Designing a nanobody against the ribonuclease VapC

The target was VapC, a bacterial ribonuclease. The site was a largely helical patch, with hydrophobic side chains among charged ones and a short loop alongside. The binder was a 125-residue nanobody. Nothing was measured: all structures were computed, and every verdict on binding was inferred from them.

Target sequence: MIVDTSAIMAILLDEPERPSFVAMLAQTTLPRISAGSWIELAAVQGRGNRDFRHALERLVTEFGLRVEPVSTEQARIGAEAYRTYGQGSGHRARLNFGDCFAYALARESAEPLLFKGDDFGHTDVRAA

Starting nanobody: QVQLQESGGGTVQPGGSLKLSCSAAPEDLRSVRSIGWFRQAPGQEREFVAGIFLSLGLAYYADSVKGRFTISRDNAMNAVYLQMNSVKAEDTAVYYCAAARKSSGLFKPEAYDYWGQGTQVTVSS

Here is the predicted structure of the unmutated complex.
Amino acid sequence: MIVDTSAIMAILLDEPERPSFVAMLAQTTLPRISAGSWIELAAVQGRGNRDFRHALERLVTEFGLRVEPVSTEQARIGAEAYRTYGQGSGHRARLNFGDCFAYALARESAEPLLFKGDDFGHTDVRAA
Amino acid sequence: QVQLQESGGGTVQPGGSLKLSCSAAPEDLRSVRSIGWFRQAPGQEREFVAGIFLSLGLAYYADSVKGRFTISRDNAMNAVYLQMNSVKAEDTAVYYCAAARKSSGLFKPEAYDYWGQGTQVTVSS
Repeated sequence: MIVDTSAIMAILLDEPERPSFVAMLAQTTLPRISAGSWIELAAVQGRGNRDFRHALERLVTEFGLRVEPVSTEQARIGAEAYRTYGQGSGHRARLNFGDCFAYALARESAEPLLFKGDDFGHTDVRAA
Repeated sequence: QVQLQESGGGTVQPGGSLKLSCSAAPEDLRSVRSIGWFRQAPGQEREFVAGIFLSLGLAYYADSVKGRFTISRDNAMNAVYLQMNSVKAEDTAVYYCAAARKSSGLFKPEAYDYWGQGTQVTVSS
């Protein structure tokens, strides 16, 4: 199972989806996050004037979340995803830059993606 | 070796409440990431009920108990509780506390390294 930034933020901010996301992380084996999504989490923390840094580190350890490198193949997949689904493409998904890392890892691994909201639901990735 | 002690089992009427406890020595829990409750009715396999990640206190539940059962950990971090509310006849089972050193596959008994002896819960009129 691949984990998007939106799912991590839902857990950290105690959003309504937190209980279901925690249950899914507890069930899965080898939950993974893209290194690109990891960088996005750091950027969101700084911009929100919140310091989730220690909470994020504890969460990663708690769930055994593995950070995966961004491969050349993932970069190709992610670049094509931005052209197809990105903001300004006219597509309903309207993926942002950070979304493309989670998308690329999920597509390369053929694994479901854990996310909050509708954007990825309008793409060809399988929802977790 | 982690030793888990269950308590609080017994007989309860349908719609009633019961609180189960799982305790261990603090030194036994240092390598443990999650505590889970499983149950087994006669002739059935062990079924996941509820679990809690010990560091952040994040709880997770089987669908069959969601909204009726609550798992929690005390401030001393030496005990985990299963509050069973609105109990049904189908909740009748032996309840096992289990400890896992890993963080994944936690709905499956195979993920758990240490097990208590079990405590009987009987829901009857």

Numbering runs sequentially along each chain rather than following an antibody scheme. At the start, the binder's CDR2 loop lay across target Arg18 to Ala26 and Arg58 to Phe63, CDR3 met mainly Ala26 and Gln27, and CDR1 reached Thr61. Each candidate was compared with the parent sequence, meaning the best design so far.

1. With Y60I in CDR2, recognition of the target was predicted to deteriorate sharply. The binder's Tyr60 had rested against target Val22, Ala23 and Ala26, whereas the isoleucine candidate could not be placed reliably. A shorter, branched side chain probably could not cover this shallow hydrophobic surface as a ring did.

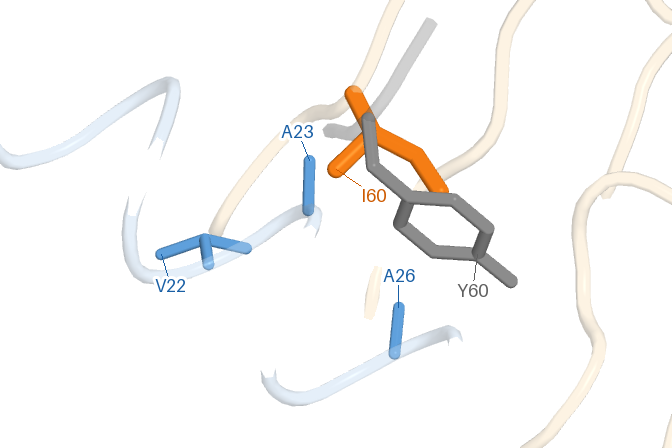
Y60I beside target Val22, Ala23 and Ala26, with the old side chain gray, the new one orange and target residues blue. Only one of the repeated predictions is pictured each time, with dashes for its possible hydrogen bonds; the text follows the consensus of the predictions, so the two can differ.

2. The mutant with L58D in CDR2 and S103T in CDR3 was expected to bind much as the parent sequence did. Binder Asp58 formed a salt bridge with target Arg18 and still touched Val22, but lost Phe63. Binder Thr103 kept serine's hydrogen bond to the target's Glu62 backbone and added one to Gly64. Binder residues 55 and 56, however, lost their backbone bonds to Glu62, so gains and losses may have cancelled.

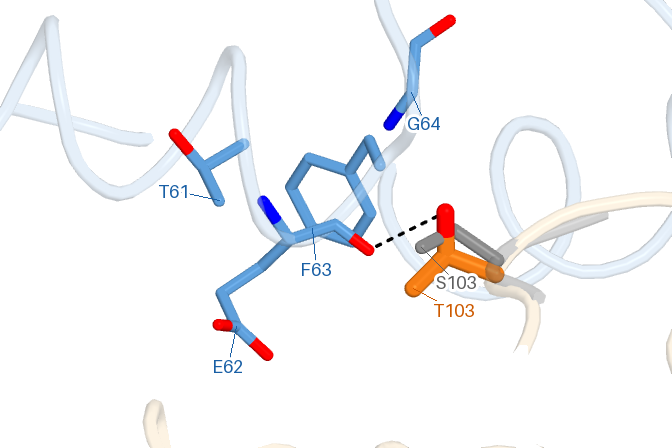
S103T beside target Thr61, Glu62, Phe63 and Gly64.

3. When CDR2 carried S55D and Y60W, predicted affinity fell. Binder Asp55 replaced serine's side-chain hydrogen bond to target Arg58 with a salt bridge, but brought a negative charge close to Glu62. Binder Trp60 covered the same residues as tyrosine. Either charge repulsion or the bulkier ring could have been responsible.

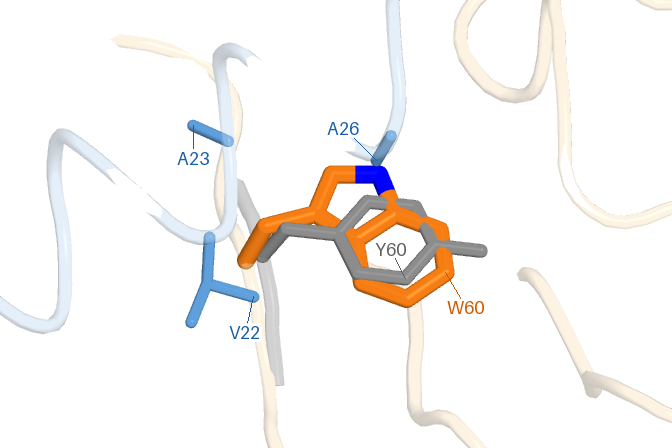
Y60W beside target Val22, Ala23 and Ala26.

4. The binder with R33K in CDR1 and L58G in CDR2 was predicted to bind less avidly than the parent sequence. Its Arg33 had hydrogen-bonded to the target's Thr61 backbone, which lysine only grazed. Glycine gave up leucine's packing against target Arg18, Val22 and Phe63. Both substitutions removed interactions, and their costs could not be separated.

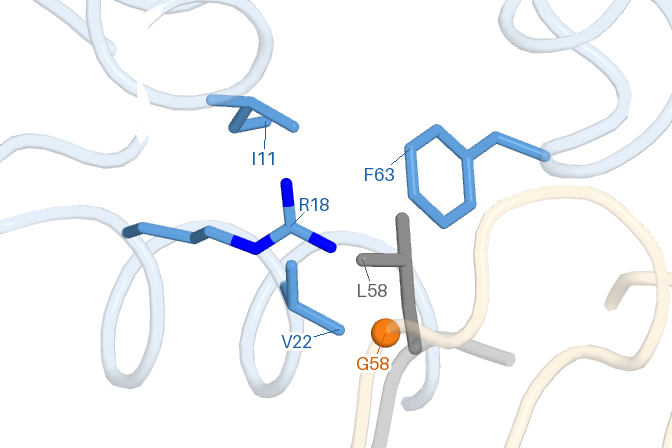
L58G beside target Ile11, Arg18, Val22 and Phe63.

5. With S55R in CDR2 and S104G in CDR3, predicted recognition improved. Binder Arg55 lost serine's hydrogen bonds to target Arg58, but lay against Arg58 and Glu62 and kept its backbone bond to Glu62. Binder residue 104 remained at the fringe, while neighbouring Gly105 gained a backbone bond to target Gln27. Added packing or a more flexible CDR3 may have helped, and both substitutions entered the parent sequence.

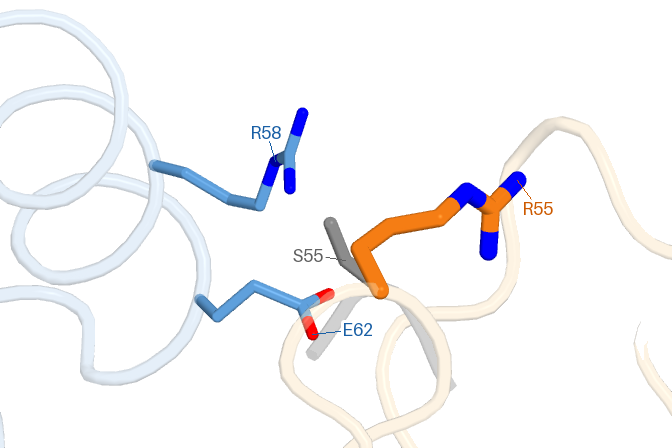
S55R beside target Arg58 and Glu62.

6. The mutant with L54M in CDR2 and G104H in CDR3 was expected to bind about as well as the parent sequence. Binder residue 54 stayed marginal. Unlike glycine, binder His104 hydrogen-bonded to the target backbone at Thr29, Phe63 and Gly64, and touched Pro31. Binder Arg33, Arg55 and Leu56 each lost some packing, perhaps offsetting those gains, and the pair was not kept.

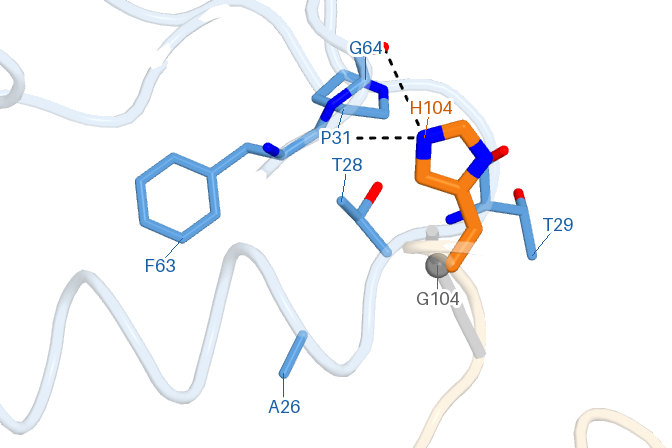
G104H beside target Ala26, Thr28, Thr29, Pro31, Phe63 and Gly64.

7. When CDR3 carried G105N, predicted affinity rose. Asparagine leaned against target Gln27 and gave up glycine's backbone bonds to Ala26 and Gln27. Binder Phe107 gained contact with Ala26, Arg33 moved its hydrogen bond from the target's Thr61 backbone to that of Glu62, and Ser103 lost its own bond there. The loop may have settled more favourably, though the contacts gave no clear explanation. This candidate became the parent sequence.

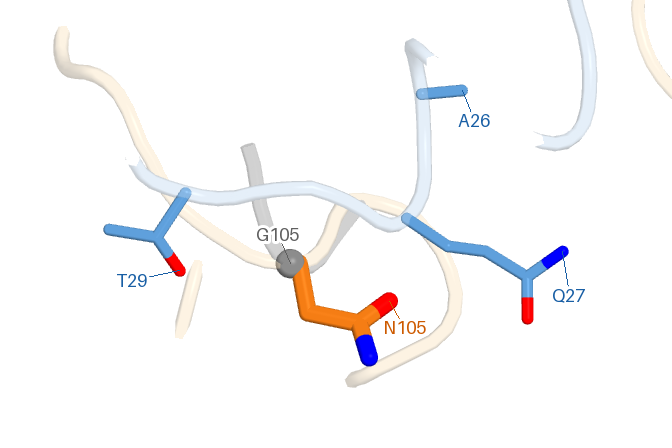
G105N beside target Ala26, Gln27 and Thr29.

8. The binder with A59V and Y60L in CDR2 was predicted to bind far less avidly than the parent sequence. Its residue 59 remained peripheral, and Leu60 still reached target Val22, Ala23 and Ala26. However, binder Phe53 lost Val22 and Ala26, and Leu56 lost its backbone bond to Glu62. As with Y60I, removing the ring may have unsettled the interface, though valine could have contributed.

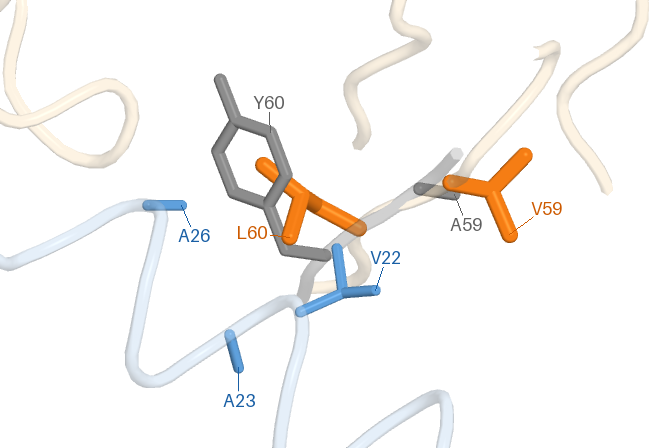
Y60L and A59V beside target Val22, Ala23 and Ala26.

9. With R55H in CDR2, recognition was predicted to continue essentially unaltered. Histidine reproduced arginine's packing against target Arg58 and Glu62 and its backbone bond to Glu62. A full positive charge therefore seemed unnecessary, and the parent sequence kept arginine.

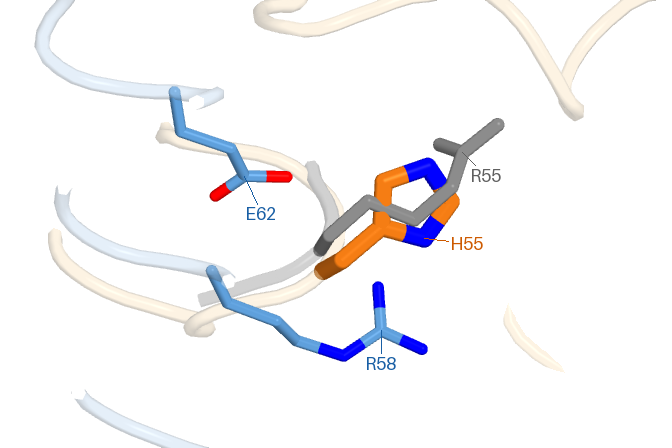
R55H beside target Arg58 and Glu62.

10. The R55M mutant was expected to bind just about as the parent sequence did. Uncharged methionine preserved arginine's contacts with target Arg58 and Glu62, although binder Leu56 lost packing against Glu62 and Phe63. The side chain at 55 apparently supplied surface rather than a specific polar interaction. Methionine was not adopted.

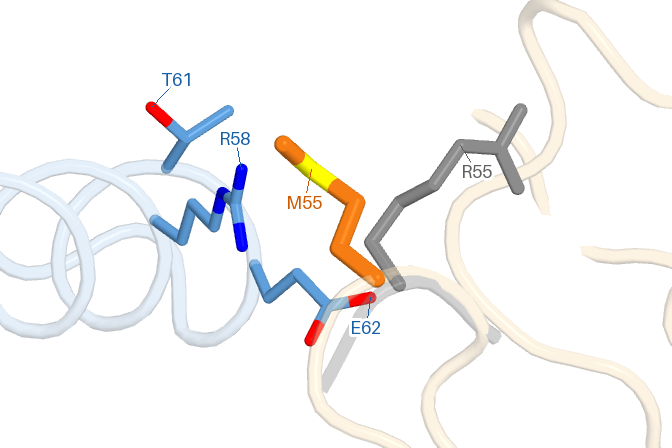
R55M beside target Arg58, Thr61 and Glu62.

11. When CDR1 carried R33Y, predicted affinity fell. Tyrosine kept the hydrogen bond to the target's Glu62 backbone and also pressed against that residue. Meanwhile, binder Phe53 lost its contact with Glu62, and Arg55 and Leu56 lost their backbone bonds to it. The ring may have crowded CDR2 away from this anchor.

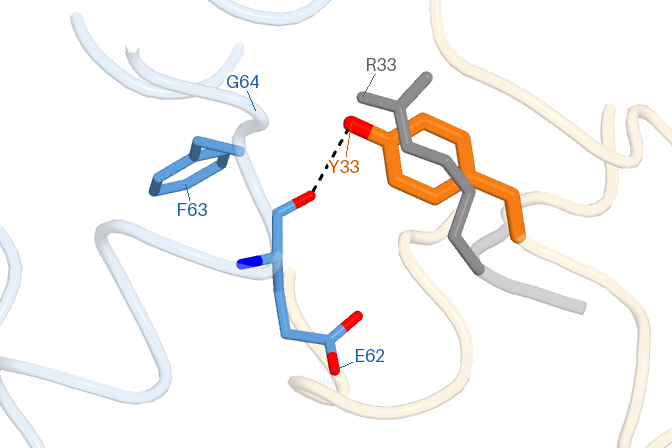
R33Y beside target Glu62, Phe63 and Gly64.

12. The binder with L58P in CDR2 was predicted to bind far less avidly than the parent sequence. Leucine had lain against target Arg18 and Val22, but no dependable complex emerged with proline. Since aspartate had been tolerated here in candidate 2, proline's rigid backbone and missing amide hydrogen were likelier causes than the loss of leucine alone.

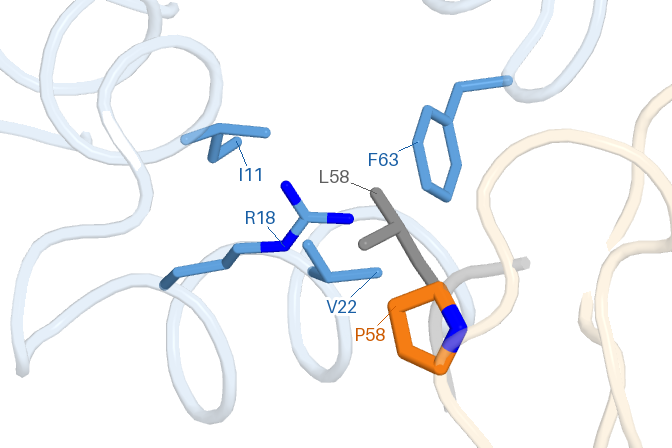
L58P beside target Ile11, Arg18, Val22 and Phe63.

13. With R55Y and L56D in CDR2, predicted recognition deteriorated severely. The binder's position on the target became uncertain. Its Arg55 had touched target Arg58 and Glu62, while Leu56 had nestled among Arg58, Leu59, Glu62 and Phe63. Given the tolerance at 55, suspicion fell on placing aspartate in that partly hydrophobic hollow beside a glutamate, but neither substitution was tested alone.

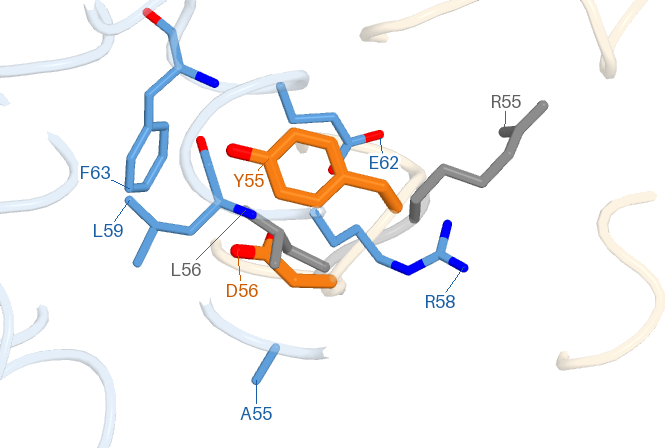
R55Y and L56D, laid onto the earlier design's pose, beside target Ala55, Arg58, Leu59, Glu62 and Phe63.

14. The CDR2 mutant F53L was expected to bind much more weakly than the parent sequence. Phenylalanine had spanned both helices, touching target Val22 and Ala26 on one and Glu62 and Phe63 on the other. Leucine kept only the second pair, suggesting that the ring's reach mattered as well as its hydrophobicity.

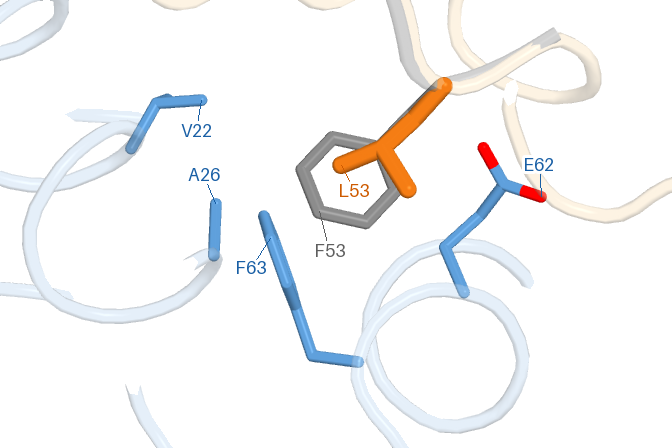
F53L beside target Val22, Ala26, Glu62 and Phe63.

15. When CDR3 carried L106I, predicted affinity fell steeply. Binder Leu106 had both touched target Ala26 and shared a backbone hydrogen bond with it, whereas the isoleucine candidate found no trustworthy placement. Branching next to the backbone may have disturbed the geometry of that bond.

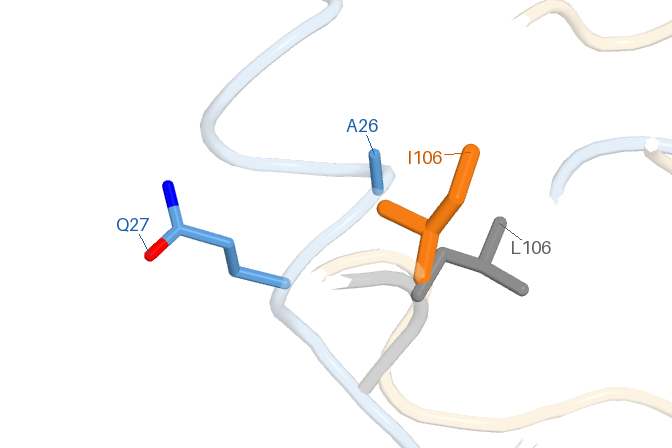
L106I, laid onto the earlier design's pose, beside target Ala26 and Gln27.

16. The binder with R55V in CDR2 was predicted to bind about as avidly as the parent sequence. Even this short side chain retained arginine's packing against target Arg58 and Glu62, and the backbone bond to Glu62 survived. Length, like charge, seemed to matter little, and arginine stayed.

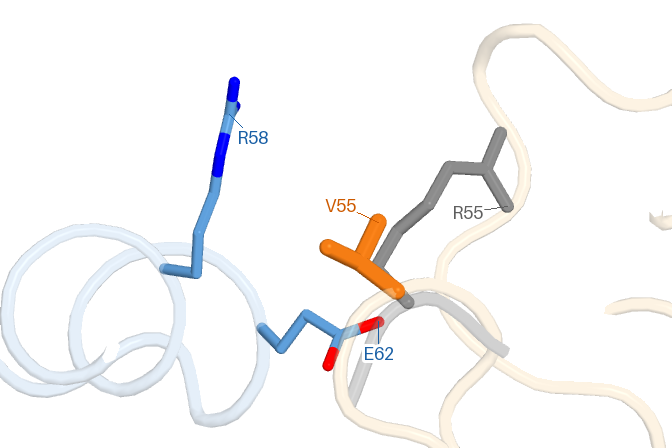
R55V beside target Arg58 and Glu62.

The best design overall was candidate 7, carrying S55R, S104G and G105N. It was predicted to bind far better than the starting nanobody, with a confidently modelled interface.

Final nanobody: QVQLQESGGGTVQPGGSLKLSCSAAPEDLRSVRSIGWFRQAPGQEREFVAGIFLRLGLAYYADSVKGRFTISRDNAMNAVYLQMNSVKAEDTAVYYCAAARKSGNLFKPEAYDYWGQGTQVTVSS

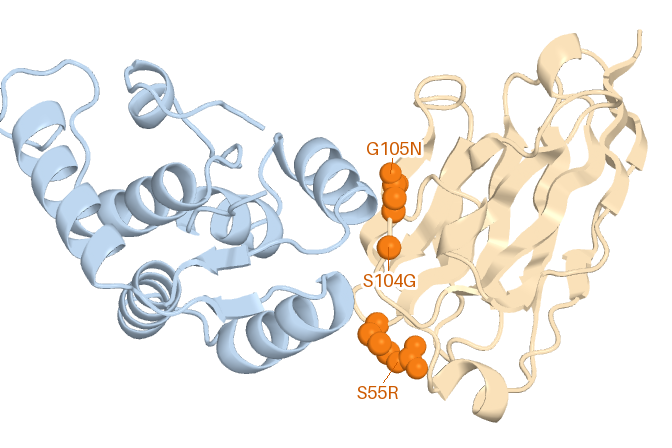
The whole final complex, with the target pale blue, the binder pale orange and side chains that differ from the start as orange spheres.

The predictions favoured a binder that covered the target's hydrophobic patch while holding on to Glu62 and Ala26. On the binder, that meant aromatic rings at 53, bridging the helices, and at 60, over target Val22, Ala23 and Ala26. They also favoured leucine at 56, against target Leu59 and Phe63, and at 106, bonded through its backbone to Ala26. Binder Arg33 suited the target backbone at Glu62, while Asn105 and Phe107 lay against Gln27. Binder position 55 accepted arginine, histidine, methionine or valine, and 58 accepted leucine or, alongside S103T, aspartate.

The predictions argued against leucine at 53, isoleucine at 60 or 106, proline at 58 and tyrosine at 33. Less certainly, because the substitutions came in pairs, they disfavoured acids at 55 or 56, lysine at 33, glycine at 58, and leucine or tryptophan at 60. New salt bridges and hydrogen bonds were not in themselves enough to improve predicted binding.